The target is a HAD hydrolase-like protein from Latilactobacillus sakei.

Target sequence: MAYQNAIWDFDGTLYDTYPVMLKALVAVYQQQQVPVDQDALYKAIKQTSIKKMLQALADQTGTAFATLDQQYHQLEAKTQIAPQPYPGAAAILERVSQTGRNFLMTHRDTAAQKYLAEHHLDQYFTEIVTSQNGFARKRRRTV

Starting binder sequence: NPNRKSRVIIVKNGDEIVAKDVEVDFDSEEAKEELYELILEAFGGKDDEELKELARRLVKKLQ

Here is the predicted structure of the unmutated complex.
Amino acid sequence: MAYQNAIWDFDGTLYDTYPVMLKALVAVYQQQQVPVDQDALYKAIKQTSIKKMLQALADQTGTAFATLDQQYHQLEAKTQIAPQPYPGAAAILERVSQTGRNFLMTHRDTAAQKYLAEHHLDQYFTEIVTSQNGFARKRRRTV
Amino acid sequence: NPNRKSRVIIVKNGDEIVAKDVEVDFDSEEAKEELYELILEAFGGKDDEELKELARRLVKKLQ
């Protein structure tokens, strides 16, 4: 099948990110001294978003969402479990790029762009559309 | 204009796997609106204004 335009999701589609996301979120809970139910958090991440989970934690603790969001992203970036692309992701992205275009659409901030660049997958994308697109667009033009 | 029609596949894996394969006429505003709605459906964004904005930008970039 020749795809002229493929629109990809990042989490759970190109990258196996749920274990990494869970570990970072658990660490934020621990820093806030809030008890952790890891199975419940894992299910909630898959069904909603990290942003929604952090807002719920902010409501529970009285800590500002911006503080928790910063802690989460710092912990995700520093974990020893760097998210990895699923096996075959590079091959299919390359195959699509030979006859068409790849686009990414994700709620993630600049972290998705960073991981794609680290694994040399950003080269296969025509456009990466994120919540932080202003910074991503700058980086896209230099690659 | 043959460059104005292309296949679009939307690939998302979550609790509900969606792989939608449609042909879109980018000269048709109705076809672009239908693509926008398919993207929102796949990504679960009907009540998410941030996702709506991302989808609008994506449809514009696909042209």

Every structure and outcome here is computed, and none is measured.

## Variant 1

The binder's A55, in its second helix, rests against target M105. What does A55→I do?

It is predicted to be neutral, so the starting design remains the baseline. Isoleucine keeps the M105 contact, while binder I10 loses target I7 and binder L51 loses target H107. The extra bulk apparently adds nothing useful.

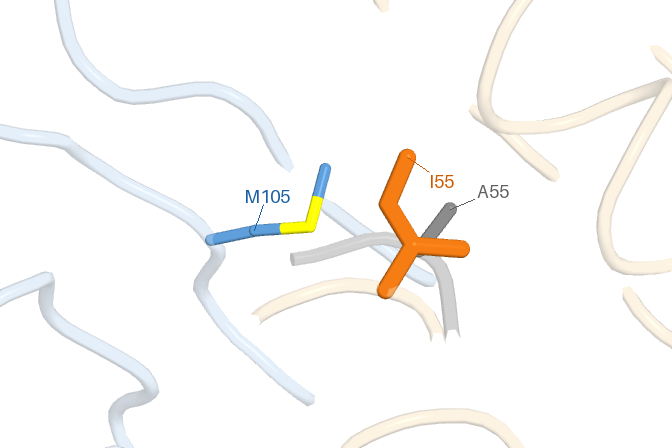
A55→I beside target M105, with the old side chain gray, the new one orange and target residues blue. Each close-up shows one of several predicted models, with close polar atoms joined by dashes; a bond that most other predictions lack is treated as absent in the text.

## Variant 2

In the binder's first strand, S6 touches target Q4 and hydrogen-bonds to N5, while I10 contacts target I7. How does S6→P + I10→L fare?

The variant is inferior by the score and is dropped. No reliable binding arrangement emerges. Proline lacks a backbone NH and suits strands poorly, so it may disrupt pairing with the target, though neither substitution is tested alone.

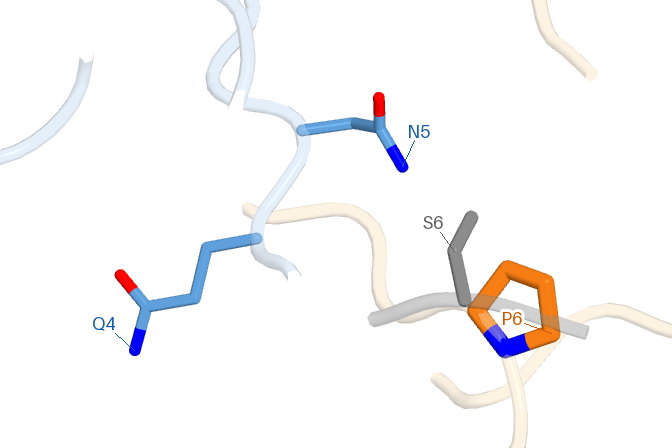
S6→P with target Q4 and N5.

## Variant 3

Binder R7, in the first strand, touches target M1 and forms a backbone hydrogen bond with N5. What follows from R7→F?

This substitution is computed to be strongly favorable and becomes the baseline. Phenylalanine lies against target N5 and I7, and the strand pairing shifts by one residue: binder S6, V8 and I10 now make the backbone bonds in place of R7, I9 and V11. The ring probably favors this alignment because it can cover nonpolar surface that suits a charged arginine poorly.

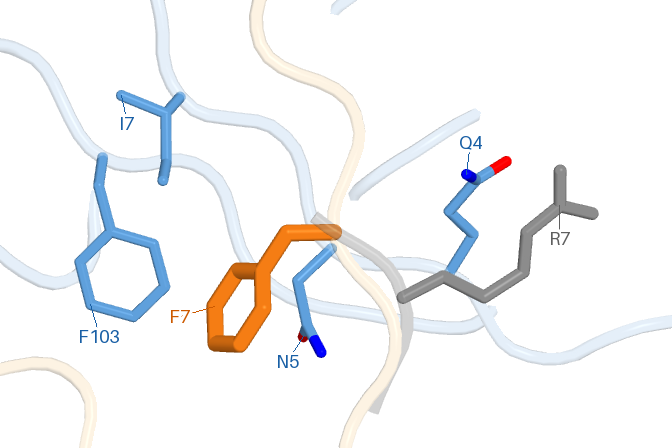
R7→F with target Q4, N5, I7 and F103, the old binder laid onto the new pose.

## Variant 4

L51, in the binder's second helix, contacts target M105 and H107. What happens with L51→Q?

The predicted effect is neutral, and leucine stays. Glutamine only grazes those residues and binder A55 loses M105, but binder R57 gains a hydrogen bond to target N133. These changes may offset each other.

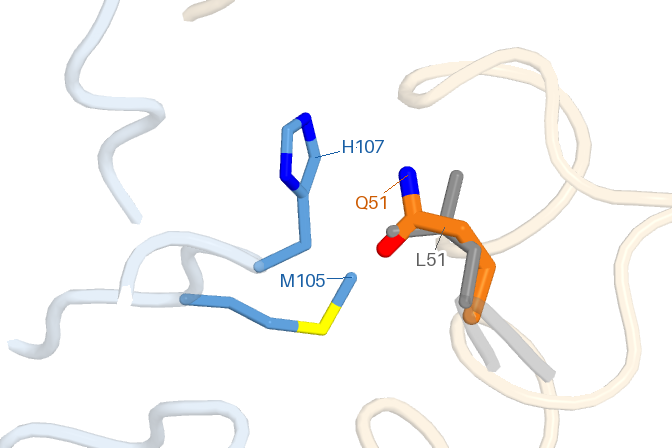
L51→Q near target M105 and H107.

## Variant 5

On the same binder helix, E50 forms a salt bridge with target K51, and L54 meets target M105, H107, V129 and T130. How does E50→Y + L54→F compare with the baseline?

It is far inferior by the score and is discarded. Tyrosine touches target S131 but cannot form the salt bridge, and phenylalanine loses H107. Binder R57 and L58 also lose target V129. The lost charge pairing, a helix displaced by bulky rings, or both could be responsible.

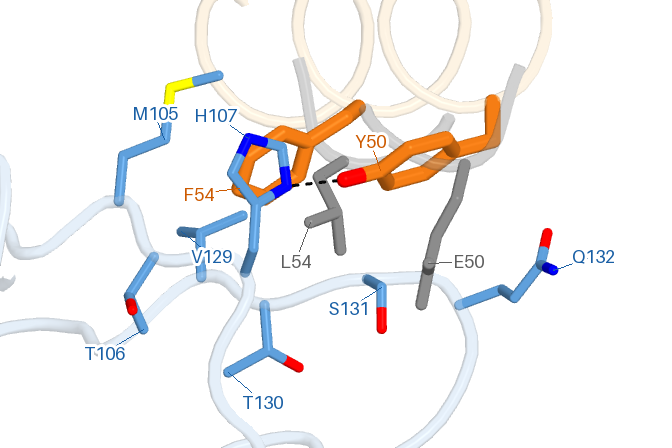
E50→Y + L54→F with target M105, T106, H107, V129, T130, S131 and Q132.

## Variant 6

Binder V8 and I10 pair through their backbones with the target's N5–D9 stretch, and they touch target A6 and W8, respectively. What is the effect of V8→L + I10→R?

The pair is predicted to be deleterious and is not kept. The backbone bonds and W8 contact survive, while position 8 loses A6. So small a change explains little, though replacing two β-branched residues may make the strand less stable.

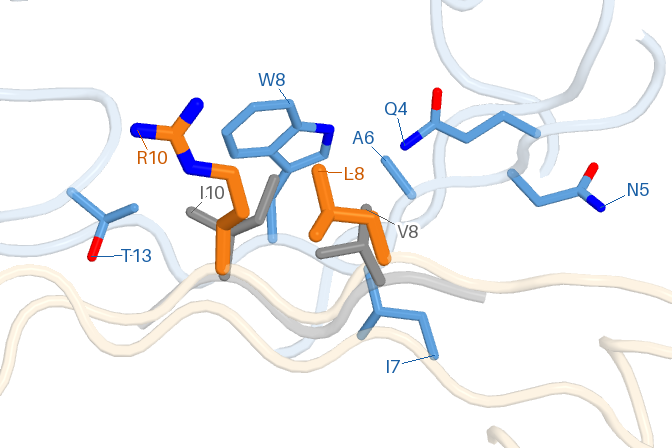
V8→L + I10→R along target Q4, N5, A6, I7, W8 and T13.

## Variant 7

Binder V8 touches target A6, whereas D21, in the binder's second strand, has no lasting target contact. What does V8→K + D21→E do?

The score is essentially level, leaving the baseline in place. Lysine loses A6 but keeps the backbone bonds to target N5 and I7, and E21 makes no stable contact. Binder D15 also loses a salt bridge with target K46. Position 8 seems to matter mainly for its backbone.

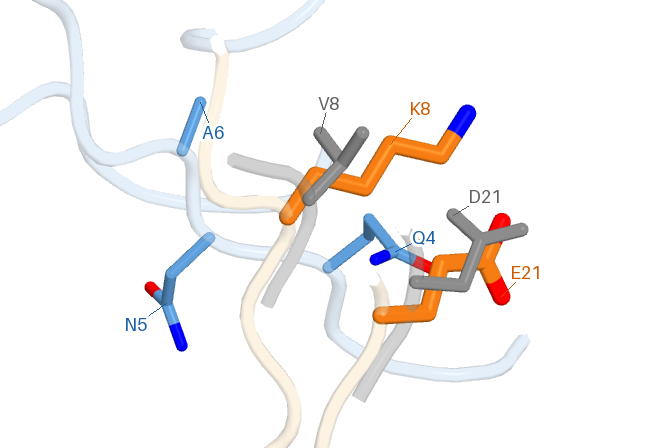
V8→K + D21→E, with target Q4, N5 and A6 drawn.

## Variant 8

Binder F7 lies against target N5 and I7, while K20, in the second strand, has no regular partner on the target. How does F7→R + K20→R turn out?

It is computed to be strongly unfavorable, so F7 stays. R20 makes no lasting contact either. The strand slips back to its original alignment, with binder R7 and I9 making backbone bonds. This mirrors variant 3 and points to loss of the ring as the likely cause.

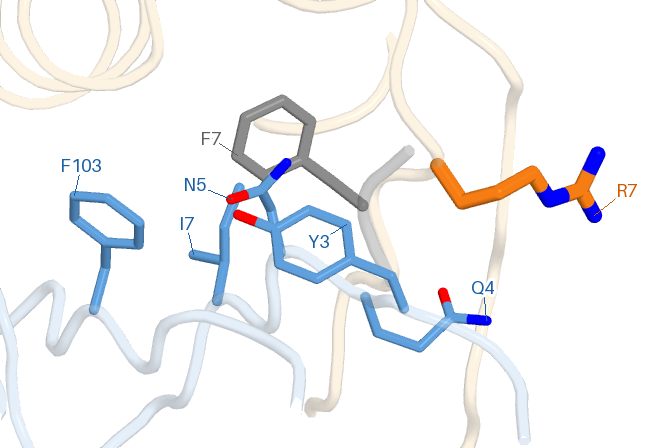
F7→R with target Y3, Q4, N5, I7 and F103.

## Variant 9

In the binder's second helix, L51 contacts target M105 and H107, and L58 sits against target F103, M105 and V129. What comes of L51→Y + L58→D?

The prediction is that this pair is severely deleterious, and it is set aside. The binder has no dependable modelled position on the target. Burying aspartate among three nonpolar side chains would be costly, although tyrosine may also crowd its site.

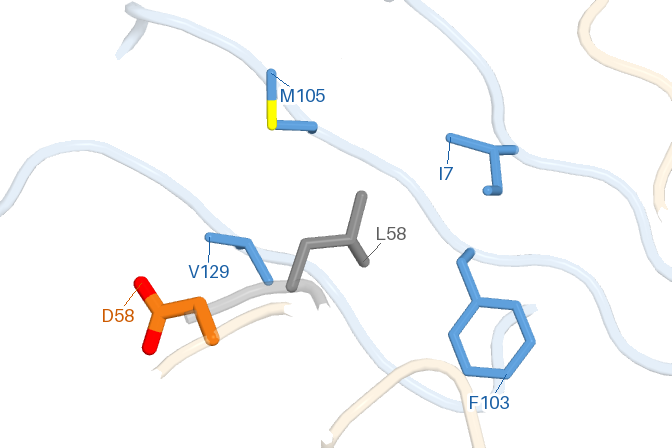
L58→D with target I7, F103, M105 and V129, the variant laid onto the earlier design's pose.

## Variant 10

Binder G14, in a loop, grazes target K46, and L62, near the end of the second helix, contacts target I7 and F103. What about G14→D + L62→N?

By the score this variant is much inferior, and the baseline stands. D14 finds no stable partner, while N62 keeps F103 but loses I7. Binder L54 and A55 lose target M105 too. A polar residue at 62 may anchor the helix poorly, though losing the flexible glycine could contribute.

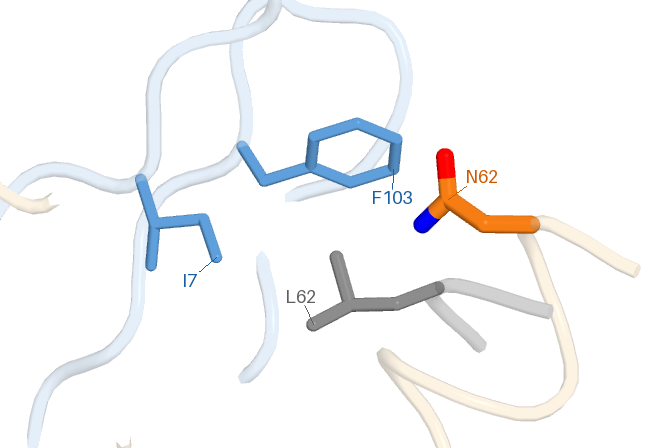
L62→N beside target I7 and F103.

## Variant 11

I17, in the binder's second strand, brushes target G12 and T13, while binder L62 rests on target I7 and F103. How does I17→V + L62→D perform?

It is computed to be highly unfavorable and is not adopted. Valine makes firmer contact with T13, but aspartate loses both of leucine's partners, and binder R57 loses its hydrogen bond to the target T130 backbone. Together with variant 10, this suggests that position 62 needs a nonpolar side chain, though neither variant isolates it.

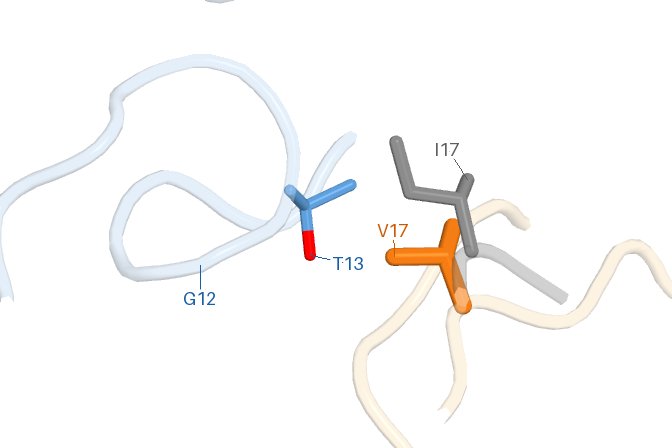
I17→V near target G12 and T13.

## Variant 12

Binder D48, in the loop before the second helix, hydrogen-bonds to target H107. Does D48→E change anything?

It is predicted to be neutral, and aspartate is retained. The longer glutamate keeps the negative charge but only skims target K51 and H107. The exact hydrogen bond therefore seems dispensable.

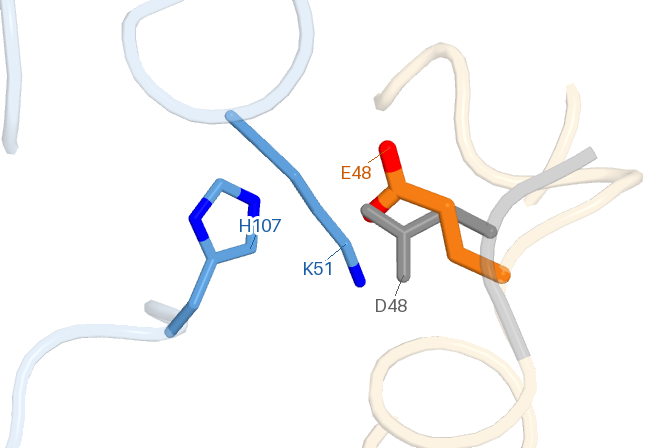
D48→E with target K51 and H107.

## Variant 13

V11, in the binder's first strand, touches target D9, and the binder's own K46, in a loop, has no persistent target contact. What results from V11→S + K46→D?

The variant is superior by the score, and both substitutions enter the baseline. Serine only lightly touches target D9 and T13, and D46 has no lasting partner, so the contacts do not explain the gain. Serine may suit its polar surroundings, or the charge reversal may help at a distance, but neither can be credited alone.

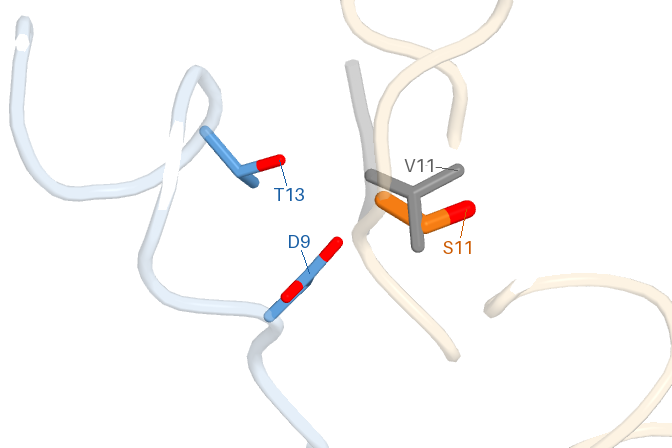
V11→S beside target D9 and T13.

## Variant 14

Binder V8 touches target A6, and F43, in the binder's first helix, reaches target I7, W8, D9 and M105. What does V8→F + F43→N bring?

The combination is computed to be unfavorable and is left behind. F8 keeps its backbone bonds and A6 while adding target Y3 and Q4. N43 retains only M105, and binder I9 loses target I7. Since position 8 tolerates lysine, removing the ring at 43 is the likelier cause.

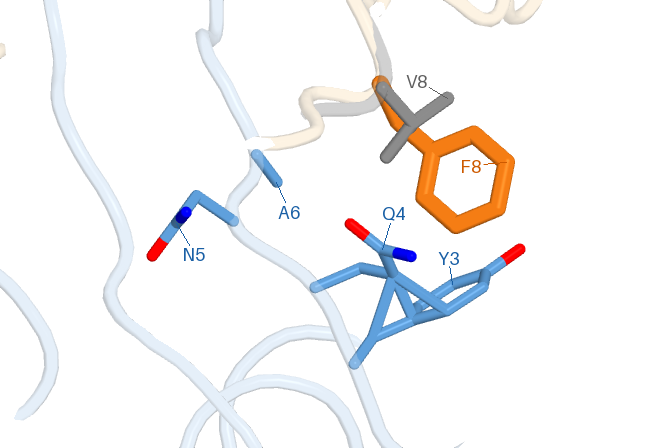
V8→F with target Y3, Q4, N5 and A6.

## Variant 15

In the baseline, binder D48 forms a salt bridge with target K51 and a hydrogen bond to H107. Binder L54 contacts target M105, H107, V129 and T130. How does D48→T + L54→Y fare?

The pair is predicted to be deleterious, so the baseline holds. Threonine loses both polar interactions. Tyrosine gains a hydrogen bond to the target S131 backbone but gives up V129, and binder A55 loses M105. As in variant 5, a ring at 54 may fit poorly, but both variants also remove a negative charge near target K51.

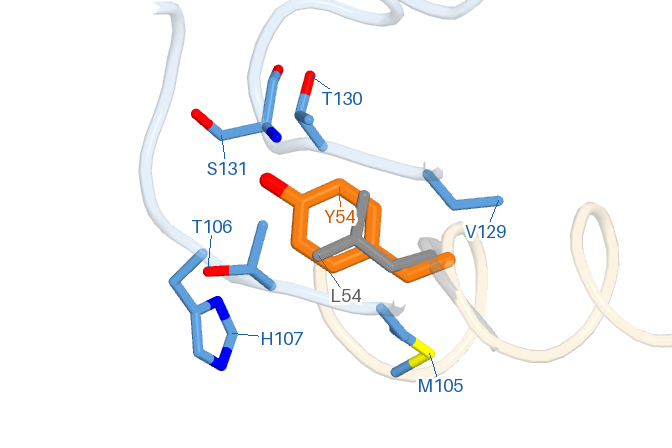
L54→Y with target M105, T106, H107, V129, T130 and S131.

## Variant 16

Binder D15, in a loop, lightly touches target K46, and binder L58 meets target F103, M105 and V129. What is the outcome of D15→Q + L58→V?

It is markedly inferior by the score and is not carried forward. Glutamine settles against target K46, but valine no longer reaches F103, and binder I9 loses target I7. Valine is shorter than leucine and less suited to helices, so it probably underfills this site, though D15→Q may share the cost.

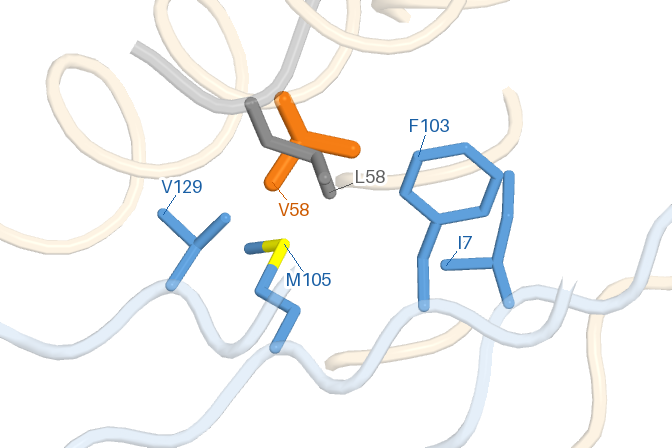
L58→V with target I7, F103, M105 and V129.

## What the predictions favor

The best design is variant 13, which carries R7→F + V11→S + K46→D. It is far superior to the start by the score, and its interface is predicted with confidence.

Final binder sequence: NPNRKSFVIISKNGDEIVAKDVEVDFDSEEAKEELYELILEAFGGDDDEELKELARRLVKKLQ

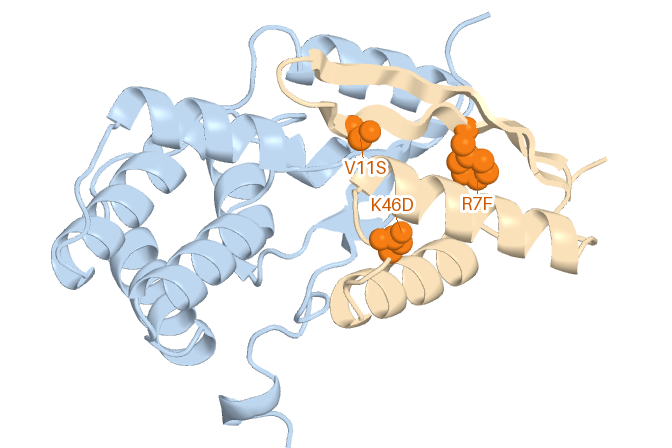
The final complex, with the target pale blue, the binder pale orange and side chains that differ from the start as orange spheres.

The predictions favor a binder strand that pairs with target N5, I7 and D9 through the backbones of positions 6, 8 and 10. The clearest preference is for phenylalanine over arginine at binder position 7, against target N5 and I7. Beside the strand, the target's nonpolar surface of I7, F103, M105 and V129 appears to want an aromatic ring at binder position 43 and leucines at 54, 58 and 62, although that evidence comes from paired substitutions.

Around this core, the favored design places acidic D48 and E50 near target K51 and H107, R57 by target T130 and N133, and K61 against target E127. Binder S11 and D46 help as a pair. Positions 8, 48, 51 and 55 each tolerate some change without gain.

The predictions argue against proline in the pairing strand, polar or charged residues at 43, 58 and 62, a shorter side chain at 58, and rings at 54 combined with loss of a nearby negative charge.